Student: The target is an ASCH domain-containing protein from Bacillaceae, possibly just one domain of it.

Its sequence: MINRYERIEKMGKDGTENKPIKLKEIKQLVTRQDDVAKVIKGEKTAVRRSNQFANVGDTFELQGVTLEVTHVYRQSLKEVTDADAIKEGYKDLAAYKRAISAIHGGMDWNPKLKVWVHEFKLI

The starting minibinder: NEEEMEAEVLALMEEFLDFMKKNAGKMSEAEKRKVYRQIYKIYYRATGGDEQLAWEYFDEFMDKWRELQ

A model of the two together, with the target as the first chain:
């Protein structure tokens, strides 16, 4: 791994307010095939992403099925409930936490983190 | 400054993706997990210890790496 570590470390310590990378497109909102399958079946009606990908009223297609975004809001991970996990297409919060950890290379669930919730419906 | 950090983060993302493209096929899942943790740590330090921003950059890396697989 090429390591530009020392320069990045110095930049980060300058304390500037950070902005997320702005390369978010609604077509990238749901991409994992397991998630796509759940959405098409109507089993998944929400997705949490680290950034915002859509506004209320936006539409997107998954394998010929059209979805409409119905709610967009920011949420701390500590606020995620079993009901939220069910909307994500998981049995309960514990299952959702395990899935998110696995998707992120085994990284632990951090309740302080904030995410963007996108809720949607089949149309 | 913020613009310099963003440029460096994008360059790091390209380097990490290139590394994974070249090496992941030679790595166990456990070895890949160690690399993912190291990538997160590099973002954490690059952001001056901003957990939220580091996670956002790490999530974008994981997302793009997933697309390449």
């Amino acid at each position: 791994m090429i390591n530009r570590y020392e320069r990045i470390e110095k930049m980060g310590k300058d304390g500037t307010e950070n902005k997320p990378i702005k390369l978010k497109e609604i077509k990238q909102l749901v991409t994992r095939q397991d998630d796509v399958a759940k959405v098409i079946k109507g089993e998944k009606t929400a997705v949490r992403r680290s950034n915002q990908f859509a506004n209320v009223g936006d539409t997107f297609e998954l394998q010929g099925v059209t979805l409409e975004v119905t709610h967009v809001y920011r949420q701390s991970l500590k606020e995620v409930t079993d009901a939220d996990a069910i909307k994500e297409g998981y049995k309960d919060l514990a299952a959702y936490k395990r899935a998110i950890s696995a998707i992120h290379g085994g990284m632990d669930w951090n309740p302080k983190l904030k995410v963007w919730v996108h809720e949607f419906k089949l149309i | 400054n913020e613009e310099e950090m963003e440029a460096e983060v994008l360059a790091l993302m390209e380097e990490f993706l290139d590394f994974m493209k070249k090496n992941a096929g030679k790595m166990s899942e456990a070895e890949k997990r160690k690399v993912y943790r190291q990538i997160y740590k590099i973002y954490y330090r690059a952001t001056g210890g901003d957990e939220q921003l580091a996670w956002e950059y790490f999530d974008e890396f994981m997302d793009k790496w997933r697309e390449l697989q």

What is the site like?

Tutor: It consists largely of target loops, including S50, H104, G105, M107 and L113, with positive side chains such as K24, R32 and R49 nearby. The binder meets it mainly with its third helix, helped by its second. Every structure and binding outcome here is computed, and none is measured.

Student: The starting design is our running best. Is it improved by L10G with Y36Q?

Tutor: It appears not; predicted binding worsens. In helix 2, Y36 rests against the target's G105, which Q36 only grazes. In helix 1, G10 brushes the target's K19, where leucine has no steady contact. The binder repositions, its first helix picking up the target's I8 and M11. Losing the ring may cost packing, and glycine may weaken the helix.

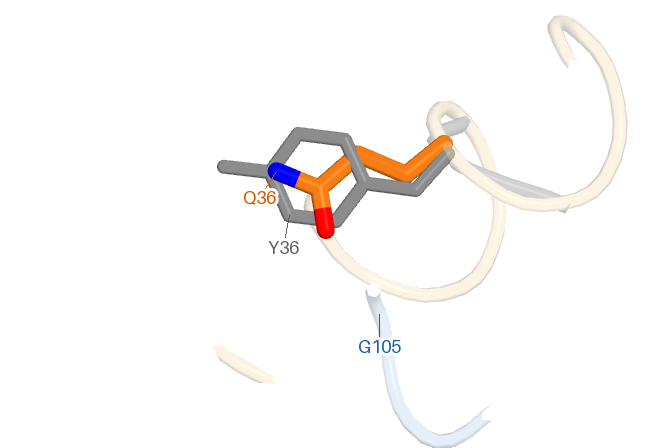
Y36Q beside the target's G105, with the old side chain gray, the new one orange and target residues blue. Only one of the repeated predictions is pictured each time, with dashes for its possible hydrogen bonds; the discussion ignores those that don't recur across predictions.

Student: Give a verdict on E15I with R66K: tighter, looser or the same?

Tutor: Much looser, as modelled. Position 15 has no steady target contact either way. K66, like the arginine it replaces in helix 3, lies against the target's R32 despite their like charges. The binder moves, but these contacts don't explain so large a drop.

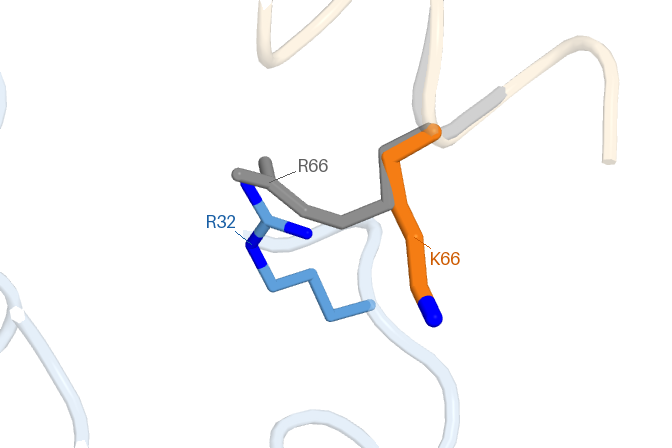
R66K beside the target's R32.

Student: What is the expected outcome of L10D with D63P?

Tutor: Likely severely impaired relative to the running best. The binder's D63 forms a salt bridge with the target's R49, and the mutant has no reliable placement at all. Proline removes that charge and tends to break helices, while aspartate at 10 could disturb the binder's own packing.

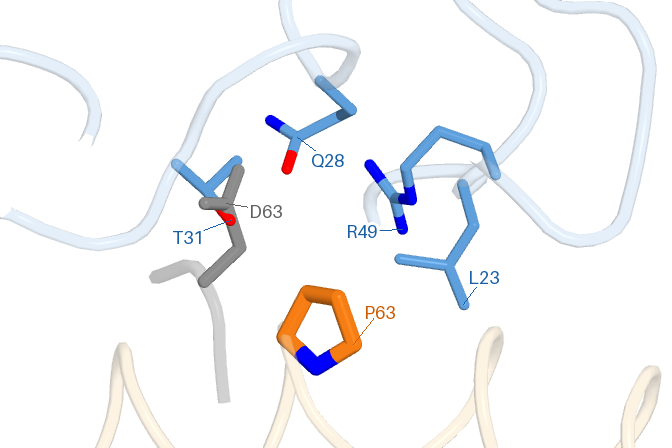
D63P with the target's L23, Q28, T31 and R49.

Student: Is E51D with F58M better, worse or the same?

Tutor: Far worse, by prediction. In helix 3, E51 hydrogen-bonds to the target's N110 and pairs with K112; the shorter aspartate just skims N110 and L113. F58 sits against the target's H104 and M107, whereas M58 holds no steady contact. The binder shifts, and its E56 loses the target's R74. Reduced reach and the missing ring may both matter.

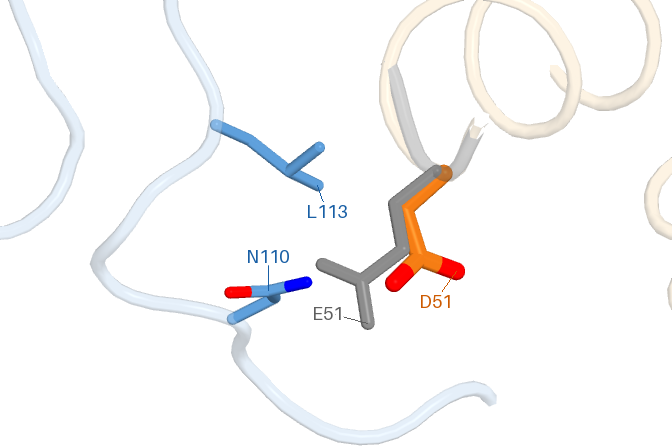
E51D with the target's N110 and L113.

Student: Do E8T and R66L improve the binder?

Tutor: It appears not; predicted binding falls sharply. Position 8 makes no steady contact before or after. Leucine at 66 scarcely reaches the target's R32, and as the binder moves, its D59 stops packing against the target's H104. Since the lysine mutant also fares badly, arginine may suit position 66 despite the neighbouring positive charge, though neither mutation comes alone.

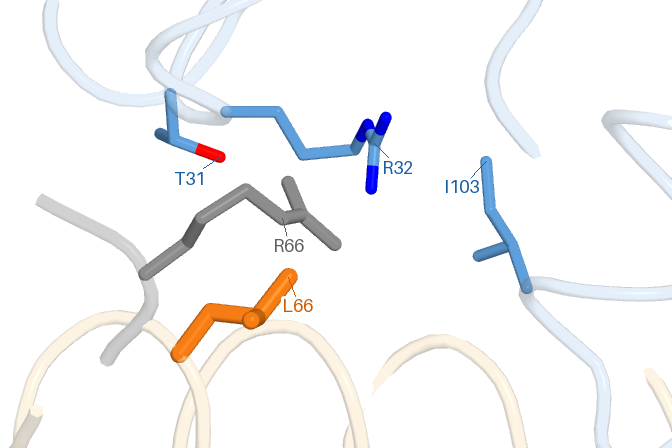
R66L with the target's T31, R32 and I103.

Student: What is the verdict on E6T with E67T?

Tutor: About the same predicted binding, so neither is kept. In helix 1, T6 trades a glancing touch on the target's K19 for packing against I21. In helix 3, T67 gives up a faint contact with the target's Q28. These look like peripheral contacts of little weight.

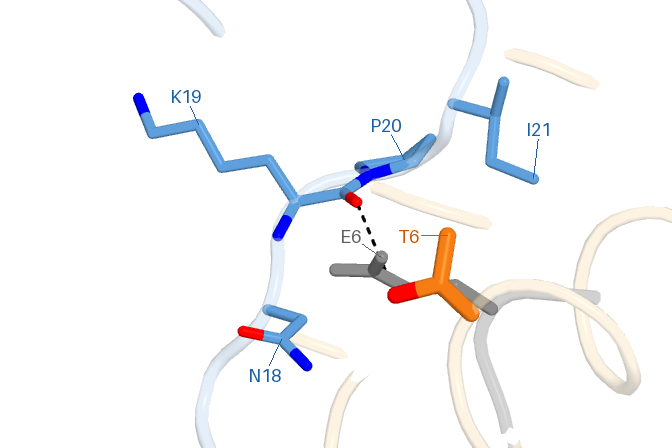
E6T with the target's N18, K19, P20 and I21.

Student: What should I expect from E6R with E51R?

Tutor: Binding is likely greatly impaired. R6 loses the light touch on the target's K19. R51 loses the bonds to the target's N110 and K112 and only brushes L113. The binder shifts, again costing D59 its packing against the target's H104. Replacing an acid with a positive charge near K112 plausibly turns attraction into repulsion.

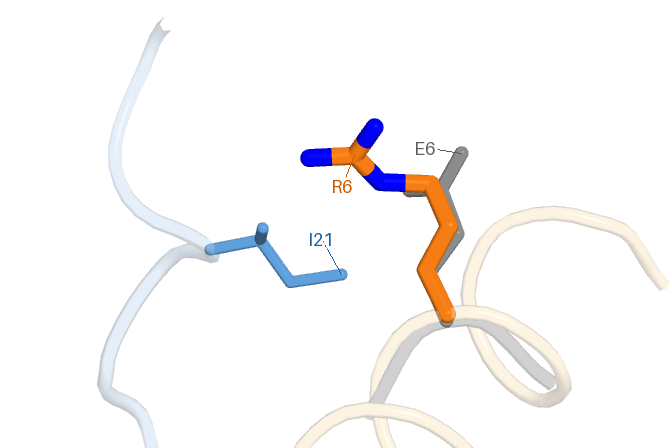
E6R near the target's I21.

Student: How does R45K with W55F compare with the running best?

Tutor: About the same in the prediction, so it isn't kept. Position 45 has no steady contact either way. In helix 3, W55 lies against the target's H104, M107 and L113; with the binder repositioned, F55 meets S50, L113 and V115. The smaller ring seems to find comparable packing.

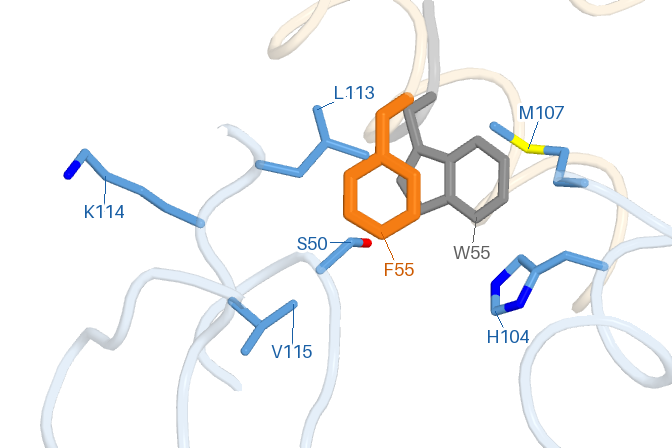
W55F with the target's S50, H104, M107, L113, K114 and V115.

Student: Is the binder improved by M5E with R37T?

Tutor: It appears not; modelled binding worsens. Position 5 lacks steady contact in both forms. From helix 2, R37 leans on the target's M107, a contact T37 loses as the binder shifts. Arginine's long stem can pack against methionine, and threonine may be too short.

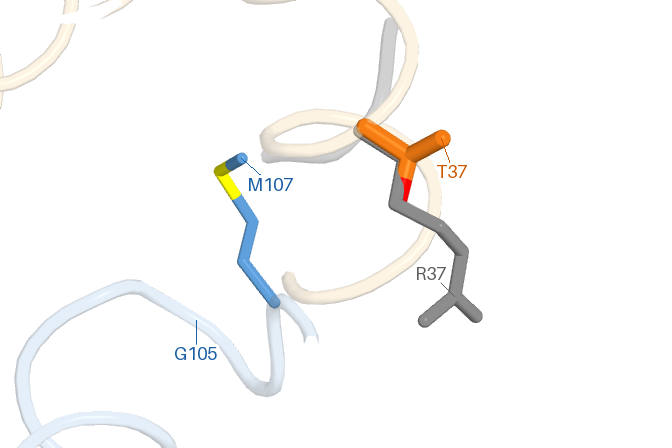
R37T with the target's G105 and M107.

Student: Tighter, looser or the same for E4I with L53E?

Tutor: Roughly the same, as computed, and we keep neither. These positions have no steady target contact before or after. The binder moves, its E2 leaving the target's K19 while its L12 meets the target's Y5, apparently with little net effect.

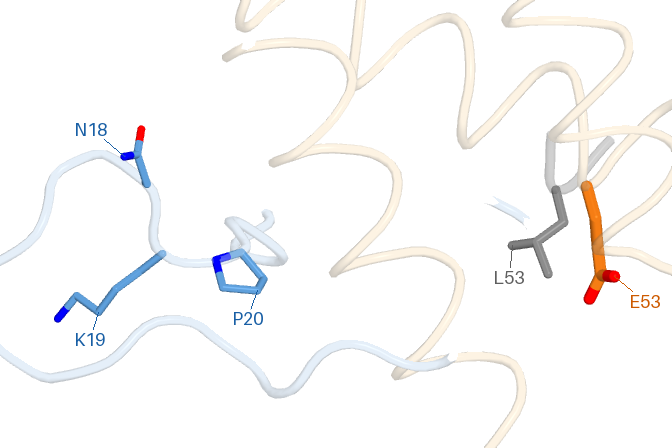
L53E with the target's N18, K19 and P20.

Student: What is the expected outcome of E15K with D59E?

Tutor: Likely improved, and this becomes the running best. Position 15 still has no steady contact. In helix 3, D59 hydrogen-bonds to the target's S50 and H104 and nestles against them. E59 keeps all that, adding a salt bridge to R49 and a hydrogen bond to the S50 backbone. The binder adjusts, bringing its E56 against S50 too. Glutamate's extra carbon offers a plausible explanation through longer reach, though E15K may contribute.

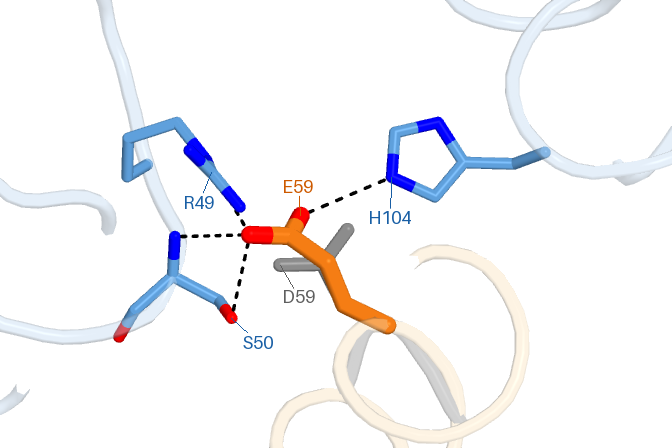
D59E with the target's R49, S50 and H104.

Student: On that new background, is K41N with Y43F better, worse or the same?

Tutor: Better, by prediction, so both join E15K and D59E in the running best. Neither helix 2 position has a steady target contact before or after, so the interface doesn't explain the gain. An effect on the binder's own fold is conceivable.

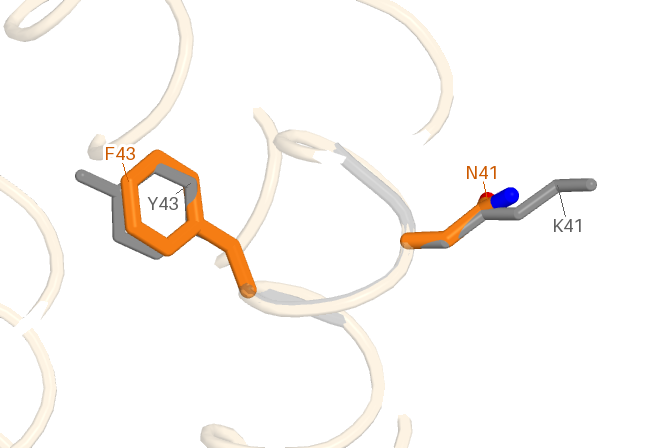
K41N and Y43F, with no target residue close enough to be drawn.

Student: Does L10Y with R33K improve it?

Tutor: It appears not; predicted binding hardly changes, and the running best stays. Y10 gains a hydrogen bond to the target's K24, while K33 skims the target's G105 and G106 just as arginine does. The binder shifts, and its R66 bonds to the target's I103 backbone. Extra hydrogen bonds need not pay, perhaps because exposed groups already bond well with water.

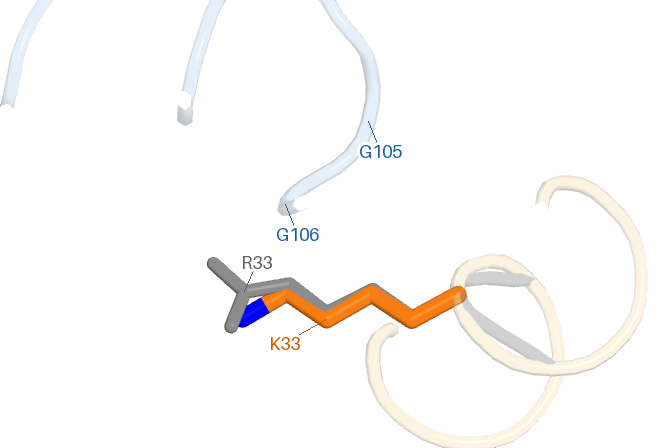
R33K with the target's G105 and G106.

Student: Your verdict on F58D with E59I?

Tutor: Far looser, as predicted, with no dependable bound arrangement. Aspartate puts a charge where the binder's ring covers the target's H104 and M107. Isoleucine's side chain cannot make glutamate's bonds to the target's R49, S50 and H104. Either mismatch could be responsible.

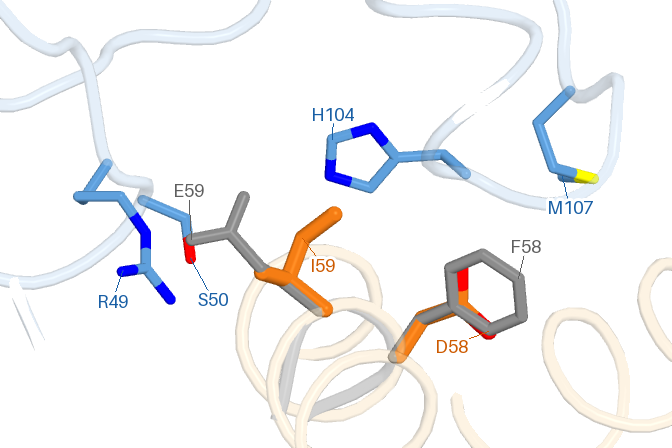
E59I and F58D with the target's R49, S50, H104 and M107.

Student: What do you expect from E59D with E60K?

Tutor: Likely heavily impaired, and the binder cannot be placed with confidence. Aspartate at 59 returns to the shorter acid, while lysine at 60 puts a positive charge where glutamate pairs with the target's K24. The starting design manages with D59, which casts suspicion on the charge reversal, although it isn't tested alone.

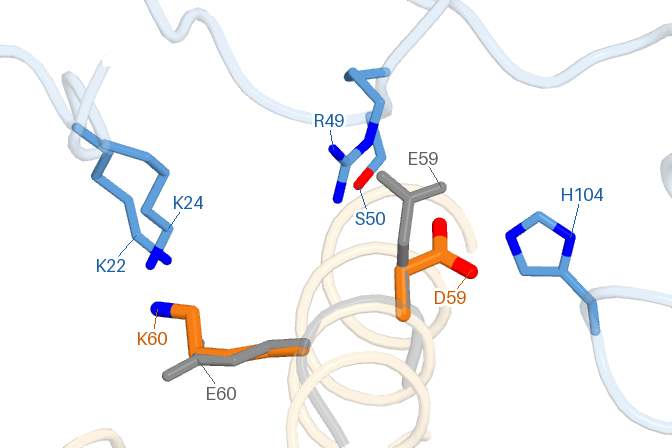
E59D and E60K with the target's K22, K24, R49, S50 and H104.

Student: And is F58W with E59H better, worse or the same?

Tutor: Much worse in the prediction, which yields no trustworthy placement. Tryptophan may be too bulky for phenylalanine's spot against the target's H104 and M107. Histidine can hydrogen-bond, but lacks the negative charge that pairs with the target's R49. Their effects cannot be separated.

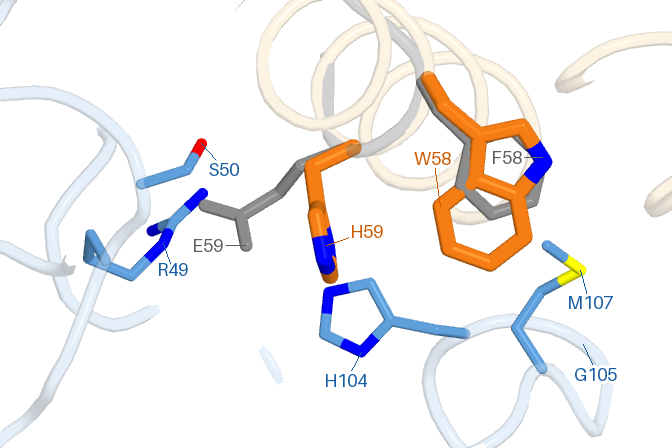
E59H and F58W with the target's R49, S50, H104, G105 and M107.

Student: Which design is best overall?

Tutor: The one carrying E15K, K41N, Y43F and D59E. Its predicted binding is far better than the start's, and its interface is confidently modelled.

Its sequence: NEEEMEAEVLALMEKFLDFMKKNAGKMSEAEKRKVYRQIYNIFYRATGGDEQLAWEYFEEFMDKWRELQ

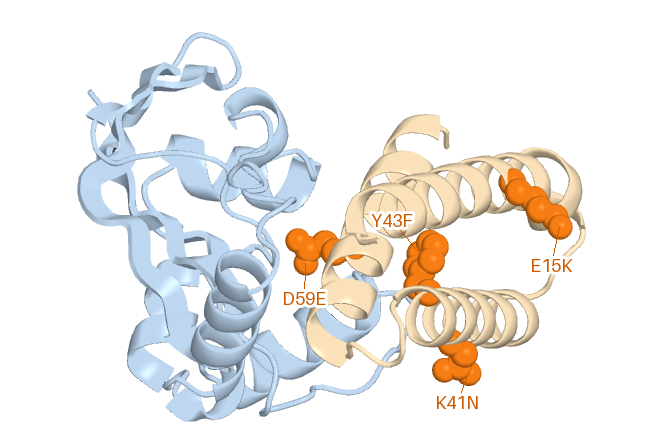
The whole final complex, with the target pale blue, the binder pale orange and side chains that differ from the start as orange spheres.

Student: So what does this target want from a binder?

Tutor: The predictions favor a helix offering acids beside a nonpolar patch. Glutamate at binder position 59 engages the target's R49, S50 and H104 together, flanked by E60 pairing with K24 and D63 with R49. The binder's W55, F58 and M62 gather around the target's H104, with the rings also meeting M107. Phenylalanine looks acceptable at 55, while every mutant replacing F58 fares badly.

From helix 2, the predictions favor keeping Y36 against the target's G105, and R37 and Y40 against M107. At the edges, the binder's Q52 bonds to the target's K114 backbone, and its R66 bonds to T31 and lies along R32. E51 also seems worth keeping, though it has no steady contact in the final model.

They disfavor positive charges at binder positions 51 and 60, losing the acid at 59, shortening the side chains at 36, 37 and 66, and putting glycine or proline inside helices. Because the mutations come in pairs, each single-position preference remains an inference.